How does a small protein grip a surface that mixes grease with charge? The target, a bacterial redoxin domain-containing protein, poses this problem at a site built mostly of loops, where hydrophobic side chains lie beside arginines and a glutamate. Every structure and outcome discussed here is a computational prediction, and none has been measured.

The target: MTERKVIPTGRKVKDFRLKDQDGEDFRLAAYRGNRILLSFHPLAWTPVCALQMKDLEKKYRTFQKFNTLAVGLSVDSVPCKAAWAKSMKLRHTRILADFWPHGGVAKSLGILRPEGFSERANILLDETGNVVFTKVYLIRQVPDLSEILAVLGA

The starting minibinder, of 63 residues: SVKYRSYEEMERDFLDLLARAAGGEKLSDEEEDRMVVTLFMLRMAGVPISPETVEVFNREELR

Here is the predicted structure of the unmutated complex.
Amino acid sequence: MTERKVIPTGRKVKDFRLKDQDGEDFRLAAYRGNRILLSFHPLAWTPVCALQMKDLEKKYRTFQKFNTLAVGLSVDSVPCKAAWAKSMKLRHTRILADFWPHGGVAKSLGILRPEGFSERANILLDETGNVVFTKVYLIRQVPDLSEILAVLGA
Amino acid sequence: SVKYRSYEEMERDFLDLLARAAGGEKLSDEEEDRMVVTLFMLRMAGVPISPETVEVFNREELR
Repeated sequence: MTERKVIPTGRKVKDFRLKDQDGEDFRLAAYRGNRILLSFHPLAWTPVCALQMKDLEKKYRTFQKFNTLAVGLSVDSVPCKAAWAKSMKLRHTRILADFWPHGGVAKSLGILRPEGFSERANILLDETGNVVFTKVYLIRQVPDLSEILAVLGA
Repeated sequence: SVKYRSYEEMERDFLDLLARAAGGEKLSDEEEDRMVVTLFMLRMAGVPISPETVEVFNREELR
């Protein structure tokens, strides 16, 4: 039996390096000093995932005001992410390809599904890389960012 | 989780779940998860799904 548990609050997320939709490196440890929202979804080019990513984009300036970088993540490849980001007109939001090793970041955080794609999940890190909010959503649930904003501003 | 012996079996399960939801039945959380996951797996495998079926699914997912 594969035991799957989402990383709890209080744990430090291990450093990782992934490519974004433009092929540019995102290295988690390079962003110490910022809060980081890791916003996982199952697969690109599906309606709920698109709403999730567009919501991050809409809140970009609010995240910026709270010293927060929000990034999307899924197992989709960089070429898929490039086309998808263009279709969604993402201007500020980076979407990271957790493609190789397949779902490796999602797996390390306890949210890689047996079917080979990520749970829908929001994991918020403080300025030192420690988890301060973690939630797995139902696959059809668009996450309500107000709960994240409350943690950032409360 | 449900094991499938073929993509044909998976597709039949997906279409049954979608038809029930589109017909007004309230699916359980497990059934809704399974409907979404089976579609995703079929599409990743390159199994053709009609545009009409995808449109019905998209409408149900956003409902």

At the start, the binder's second helix lies against the target's Pro42, Leu43, Phe117 and Ile139 and forms salt bridges with its Arg113 and Arg140. The third helix reaches target Pro47 and Val48. Every substitution below is made in the binder, on the running best.

## Step 1: positions 33 and 61

What happens if we change aspartate 33 to proline and glutamate 61 to isoleucine?

Result: The pair is predicted to be severely damaging. Asp33 had paired with target Arg113, and Glu61 had rested on target Val48, but the variant has no reliable placement. Proline removes a charge and tends to disrupt helices, though either substitution could be responsible.

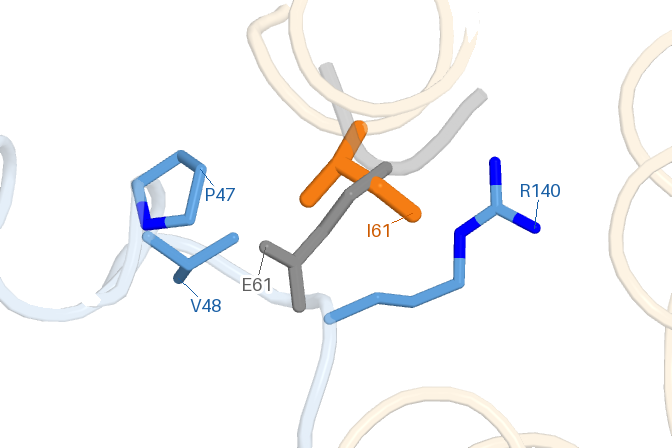
Glutamate 61 to isoleucine beside target Pro47, Val48 and Arg140, with the old side chain gray, the new one orange and target residues blue. Each close-up shows one of several predicted models, with close polar atoms joined by dashes; only those that persist from model to model count as bonds in the text.

## Step 2: positions 33 and 40

What about aspartate 33 to glutamate, with phenylalanine 40 to leucine?

Result: This is predicted to be advantageous, and both enter the running best. The longer acid keeps the salt bridge to target Arg113. Leu40 gives up target Thr46 but retains Pro42, Leu43 and Phe117, while binder Arg43 gains a hydrogen bond to the backbone of target Trp45. Perhaps the smaller side chain lets the helix settle better, but the two effects cannot be separated.

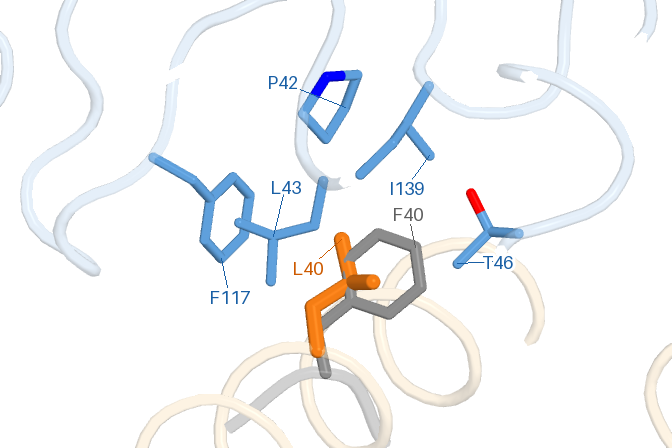
Phenylalanine 40 to leucine among target Pro42, Leu43, Thr46, Phe117 and Ile139.

## Step 3: positions 40 and 57

How does the binder fare with leucine 40 to asparagine and phenylalanine 57 to threonine?

Result: Heavy damage is predicted, and the binding arrangement becomes uncertain. Phe57 only grazed target Pro47, whereas Leu40 sat in the hydrophobic patch. Burying a polar amide there seems the likelier cost.

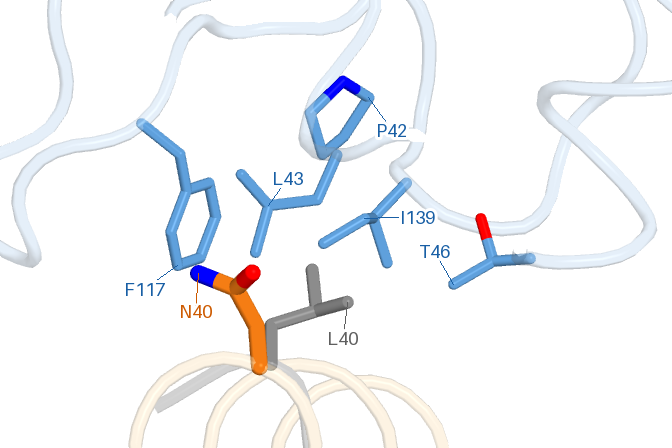
Leucine 40 to asparagine, overlaid on the earlier pose, near target Pro42, Leu43 and Phe117.

## Step 4: positions 43 and 44

What follows from arginine 43 to leucine and methionine 44 to isoleucine?

Result: These are predicted to be very damaging. The binder's new leucine cannot make arginine's hydrogen bond to target Trp45. Ile44 keeps target Leu43 but loses Gly116 and Phe117, probably lacking methionine's reach. Binder Leu40 also leaves target Pro42.

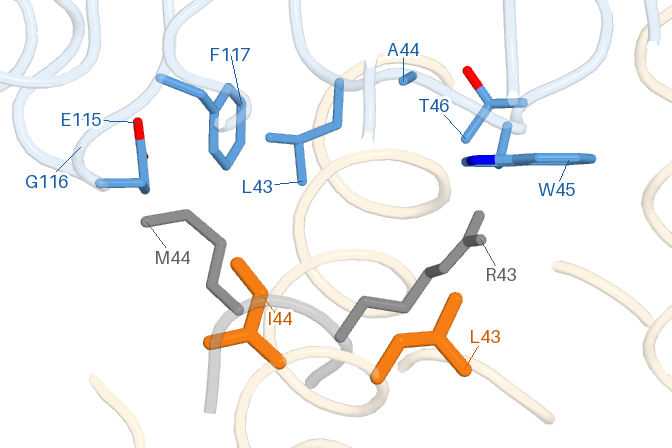
Methionine 44 to isoleucine and arginine 43 to leucine, near target Leu43, Trp45, Gly116 and Phe117.

## Step 5: positions 37 and 57

Where do valine 37 to glutamine and phenylalanine 57 to leucine take us?

Result: The prediction is a strongly damaging change, with no dependable pose. Val37 had nestled against target Glu115, where a longer, polar side chain may fit poorly. Removing the ring near target Pro47 may also matter.

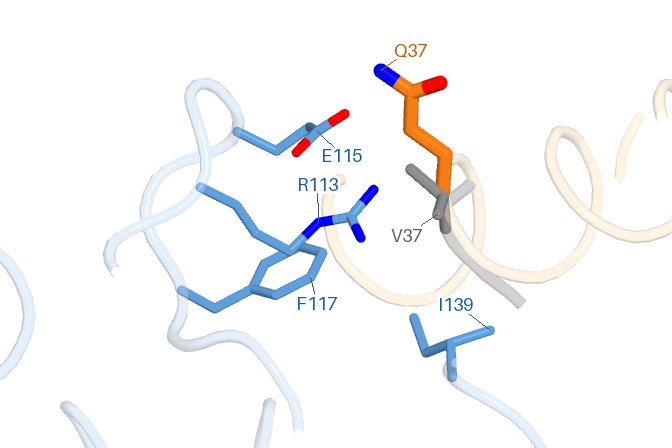
Valine 37 to glutamine, overlaid on the earlier pose, near target Arg113, Glu115, Phe117 and Ile139.

## Step 6: positions 44 and 62

What do you expect from methionine 44 to tyrosine and leucine 62 to glutamate?

Result: Together they are predicted to be highly damaging, leaving the binder's position unresolved. Met44 had fitted against target Leu43, Gly116 and Phe117, and Leu62 against Pro47 and Leu51. A rigid ring may crowd the first site, and a charge would suit the second poorly.

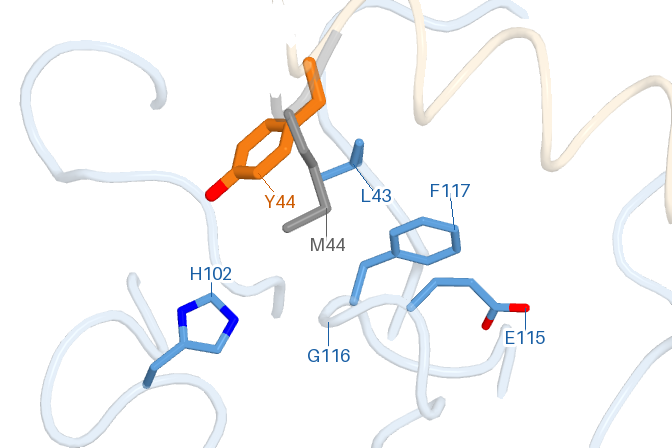
Methionine 44 to tyrosine near target Leu43, Gly116 and Phe117.

## Step 7: positions 32 and 57

And glutamate 32 to aspartate, with phenylalanine 57 to tyrosine?

Result: The combination is predicted to be advantageous and becomes the running best. Asp32 preserves the packing and salt bridge with target Arg140, while Tyr57 makes no lasting contact. Binder Glu61 gains a hydrogen bond to the backbone of target Val48. The contacts do not reveal which substitution helps.

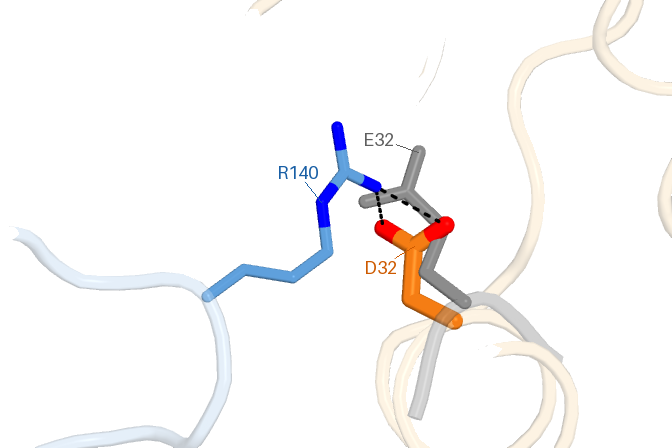
Glutamate 32 to aspartate beside target Arg140.

## Step 8: positions 36 and 63

What is the effect of valine 36 to threonine and arginine 63 to proline?

Result: A large, damaging effect is predicted. Thr36 keeps target Ile139 but loses Arg140, although Pro63 retains the backbone hydrogen bond to that arginine. Binder Arg43 lets go of target Trp45, and binder Leu62 leaves target Pro47 and Leu51, suggesting a wider loosening.

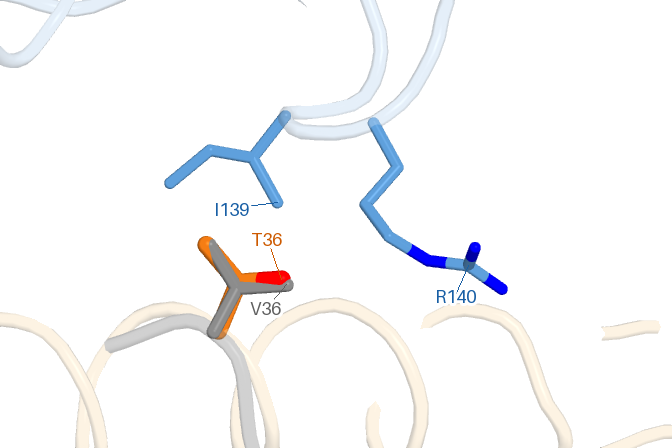
Valine 36 to threonine beside target Ile139 and Arg140.

## Step 9: positions 33, 40 and 43

What if we combine glutamate 33 to glutamine, leucine 40 to isoleucine and arginine 43 to glutamate?

Result: The trio is predicted to be severely damaging, and no trustworthy complex emerges. Glutamine lacks the charge that paired with target Arg113, and glutamate cannot donate arginine's hydrogen bond to target Trp45. Isoleucine also reshapes the hydrophobic contact, so blame remains unassigned.

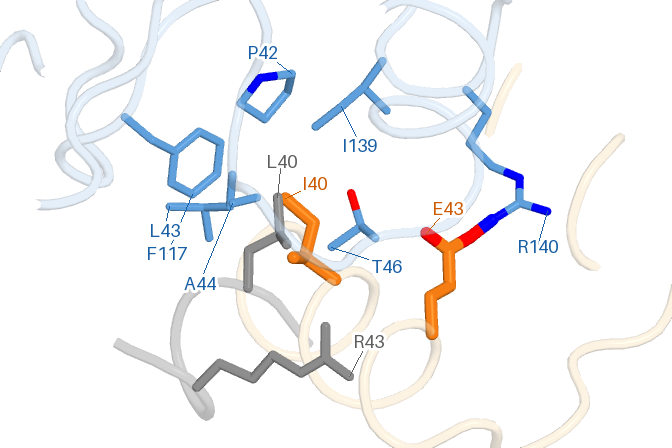
Leucine 40 to isoleucine and arginine 43 to glutamate, near target Pro42, Leu43, Thr46 and Phe117.

## Step 10: positions 29 and 58

How about aspartate 29 to glutamine and asparagine 58 to aspartate?

Result: The pair is predicted to be tolerated, with essentially no change, and is not carried forward. Position 29 goes from no stable contact to brushing target Leu138. Asp58 rests on target Pro47 as asparagine did, consistent with their similar shapes.

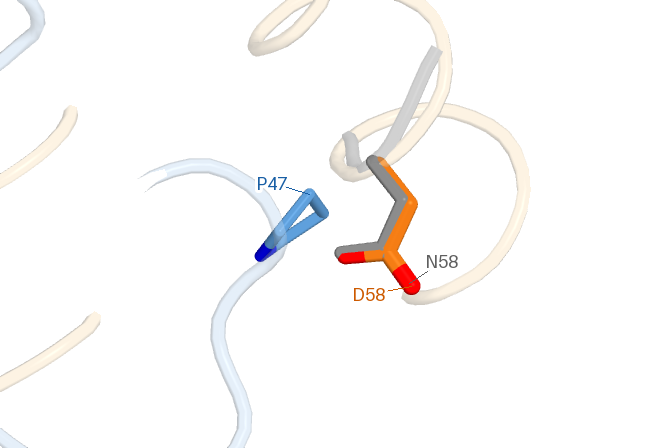
Asparagine 58 to aspartate beside target Pro47.

## Step 11: positions 36 and 60

What does valine 36 to threonine do alongside glutamate 60 to methionine?

Result: This is predicted to be very damaging. Met60 keeps the backbone hydrogen bond to target Arg140, but Thr36 again loses that arginine, as does the backbone of binder Glu61. The repetition suggests, without isolating the cause, that a hydroxyl is a poor replacement for valine's methyl here.

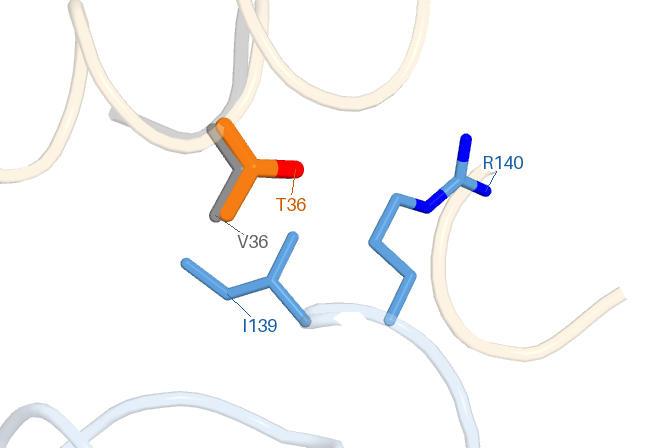
Valine 36 to threonine, with target Ile139 and Arg140.

## Step 12: positions 58, 60 and 61

What comes of asparagine 58 to aspartate, glutamate 60 to threonine and glutamate 61 to aspartate?

Result: The set is predicted to be strongly damaging. Asp58 stays on target Pro47 and was tolerated earlier, which points toward the other two. Thr60 loses the backbone hydrogen bond to target Arg140. Asp61 trades its own for a salt bridge and stops packing against target Val48. A new charge pair evidently guarantees nothing.

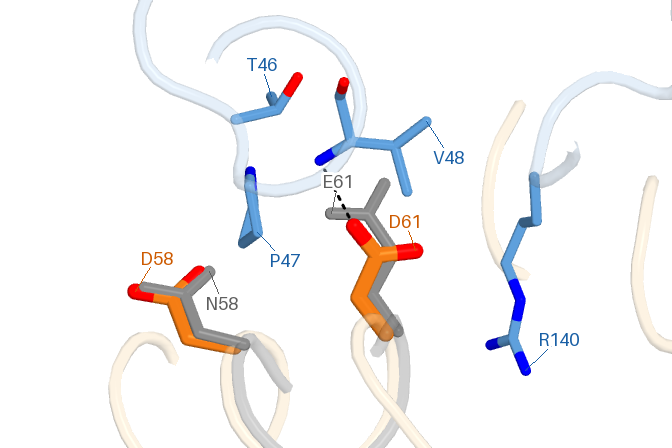
Glutamate 61 to aspartate and asparagine 58 to aspartate, near target Pro47, Val48 and Arg140.

## Step 13: positions 40 and 41

Now, what of leucine 40 to isoleucine with methionine 41 to arginine?

Result: Both together are predicted to be tolerated, but with no real gain the running best stands. Ile40 keeps target Leu43 and Phe117 while losing Pro42. Arg41 lies against target Glu115 as methionine did, and binder Ser1 and Arg43 pick up packing contacts. Isoleucine therefore seems an unlikely sole cause of the damage in step 9.

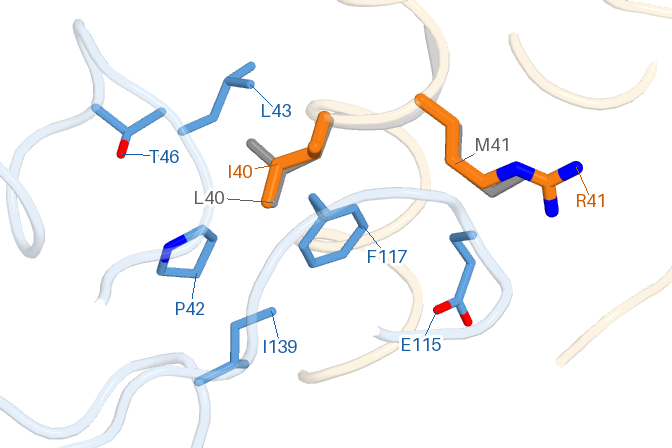
Leucine 40 to isoleucine and methionine 41 to arginine, near target Leu43, Glu115 and Phe117.

## Step 14: positions 61 and 63

What happens with glutamate 61 to aspartate and arginine 63 to aspartate?

Result: The predicted effect is heavily damaging. Asp61 keeps target Pro47 and Val48 but again swaps a backbone hydrogen bond to Arg140 for a salt bridge. Asp63 loses its bond to Arg140 too. As in step 12, this arginine appears better served by the binder's backbone.

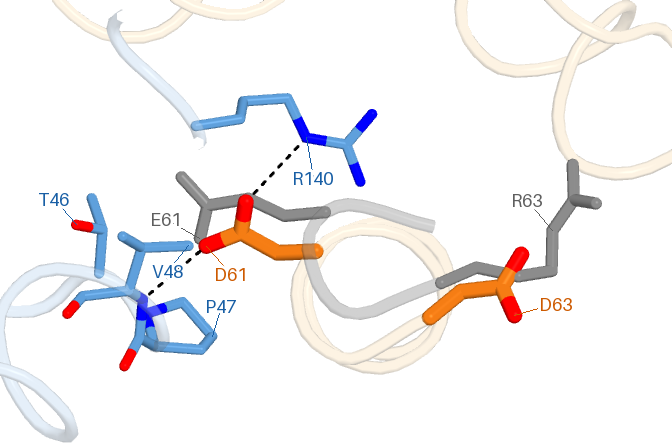
Glutamate 61 to aspartate and arginine 63 to aspartate, near target Pro47, Val48 and Arg140.

## Step 15: positions 6, 36 and 61

What should we expect from serine 6 to asparagine, valine 36 to isoleucine and glutamate 61 to alanine?

Result: The three are predicted to be advantageous and pass into the running best. Position 6 remains without a steady contact, and the larger Ile36 holds target Ile139 and Arg140. Ala61 gives up target Pro47 and Val48 yet keeps the backbone bond to Arg140.

Binder Leu40 gains target Thr46 and Ile139, and binder Tyr57 settles on target Pro47, though binder Val37 loses target Phe117. Snugger hydrophobic packing may explain the gain, but no single substitution can claim it.

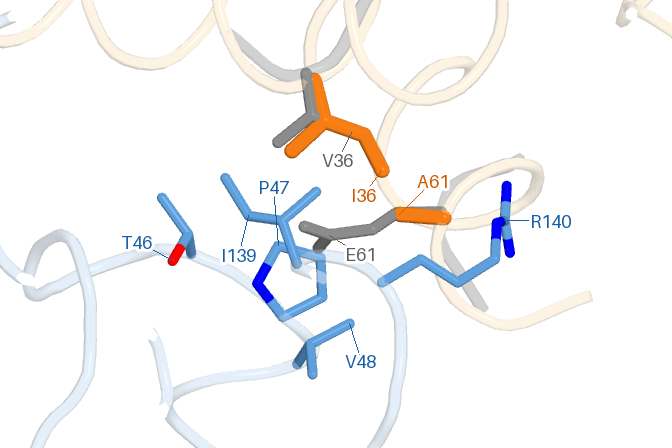
Glutamate 61 to alanine and valine 36 to isoleucine, near target Pro47, Val48, Ile139 and Arg140.

## Step 16: positions 37, 41 and 60

How do valine 37 to alanine, methionine 41 to lysine and glutamate 60 to glutamine fare?

Result: They are predicted to be damaging, though not drastically. Ala37 only skims target Glu115 and its surroundings. Gln60 keeps the bond to target Arg140, while Lys41 and binder Glu33 gain hydrogen bonds to the target backbone at Glu115 and Ile139, respectively. However, the packing that Leu40 and Tyr57 gained in step 15 disappears, which may outweigh those bonds.

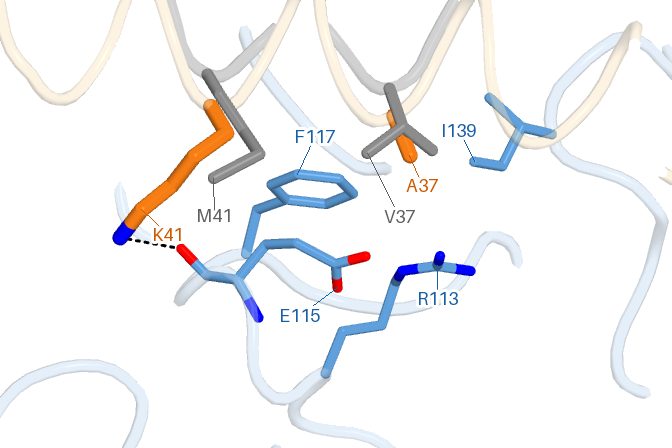
Valine 37 to alanine and methionine 41 to lysine, near target Arg113, Glu115, Phe117 and Ile139.

## Step 17: positions 33 and 44

What about glutamate 33 to glutamine with methionine 44 to glutamate?

Result: Severe damage is predicted. Gln33 exchanges the salt bridge with target Arg113 for contacts at Leu138 and Ile139. Glu44 moves from target Gly116 and Phe117 to Leu43, and binder Leu40 loses target Pro42, Thr46 and Ile139. New contacts from binder Val37 and Arg43 apparently cannot offset removing a paired charge and placing another beside the hydrophobic patch.

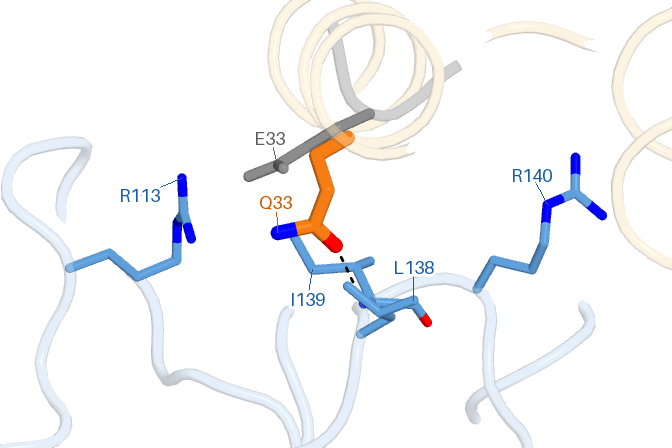
Glutamate 33 to glutamine near target Arg113, Leu138, Ile139 and Arg140.

## What does this target want?

The overall best design carries the substitutions from steps 2, 7 and 15. It is predicted to be far better than the start, with a confidently modelled interface.

Its sequence: SVKYRNYEEMERDFLDLLARAAGGEKLSDEEDERMIVTLLMLRMAGVPISPETVEVYNREALR

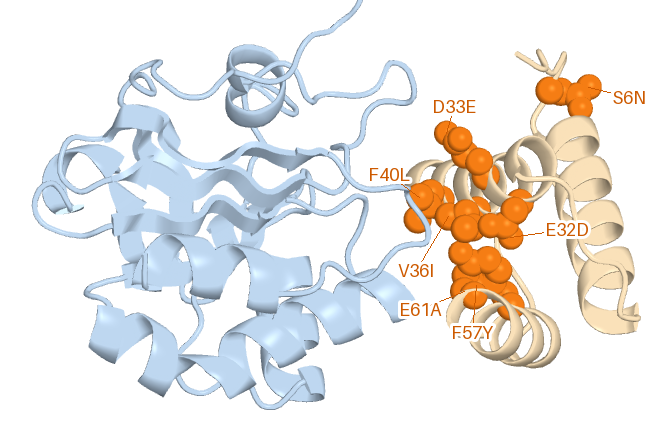
The final complex, with the target pale blue, the binder pale orange and side chains that differ from the start as orange spheres.

The predictions favor a hydrophobic face on the binder's second helix: isoleucine at 36 against target Ile139 and Arg140, valine at 37 against Glu115, leucine at 40 among Pro42, Leu43 and Phe117, and flexible methionine at 44 against Gly116 and Phe117. Around it, they favor acids at binder positions 32 and 33 for target Arg140 and Arg113, and arginine at 43 for the backbone of target Trp45.

Near the binder's C-terminus, they favor Tyr57 and Leu62 on target Pro47, with the backbone at binder positions 60, 61 and 63 holding target Arg140. Alanine suffices at 61, while 29, 41 and 58 allow some variation.

Because substitutions came in groups, the cautions are inferences. The predictions argue against polar or charged side chains at binder positions 36, 37, 40, 44 and 62, against removing the charge at 33 or the arginine at 43, and against aspartate at 61, whose salt bridge comes at the expense of a backbone hydrogen bond.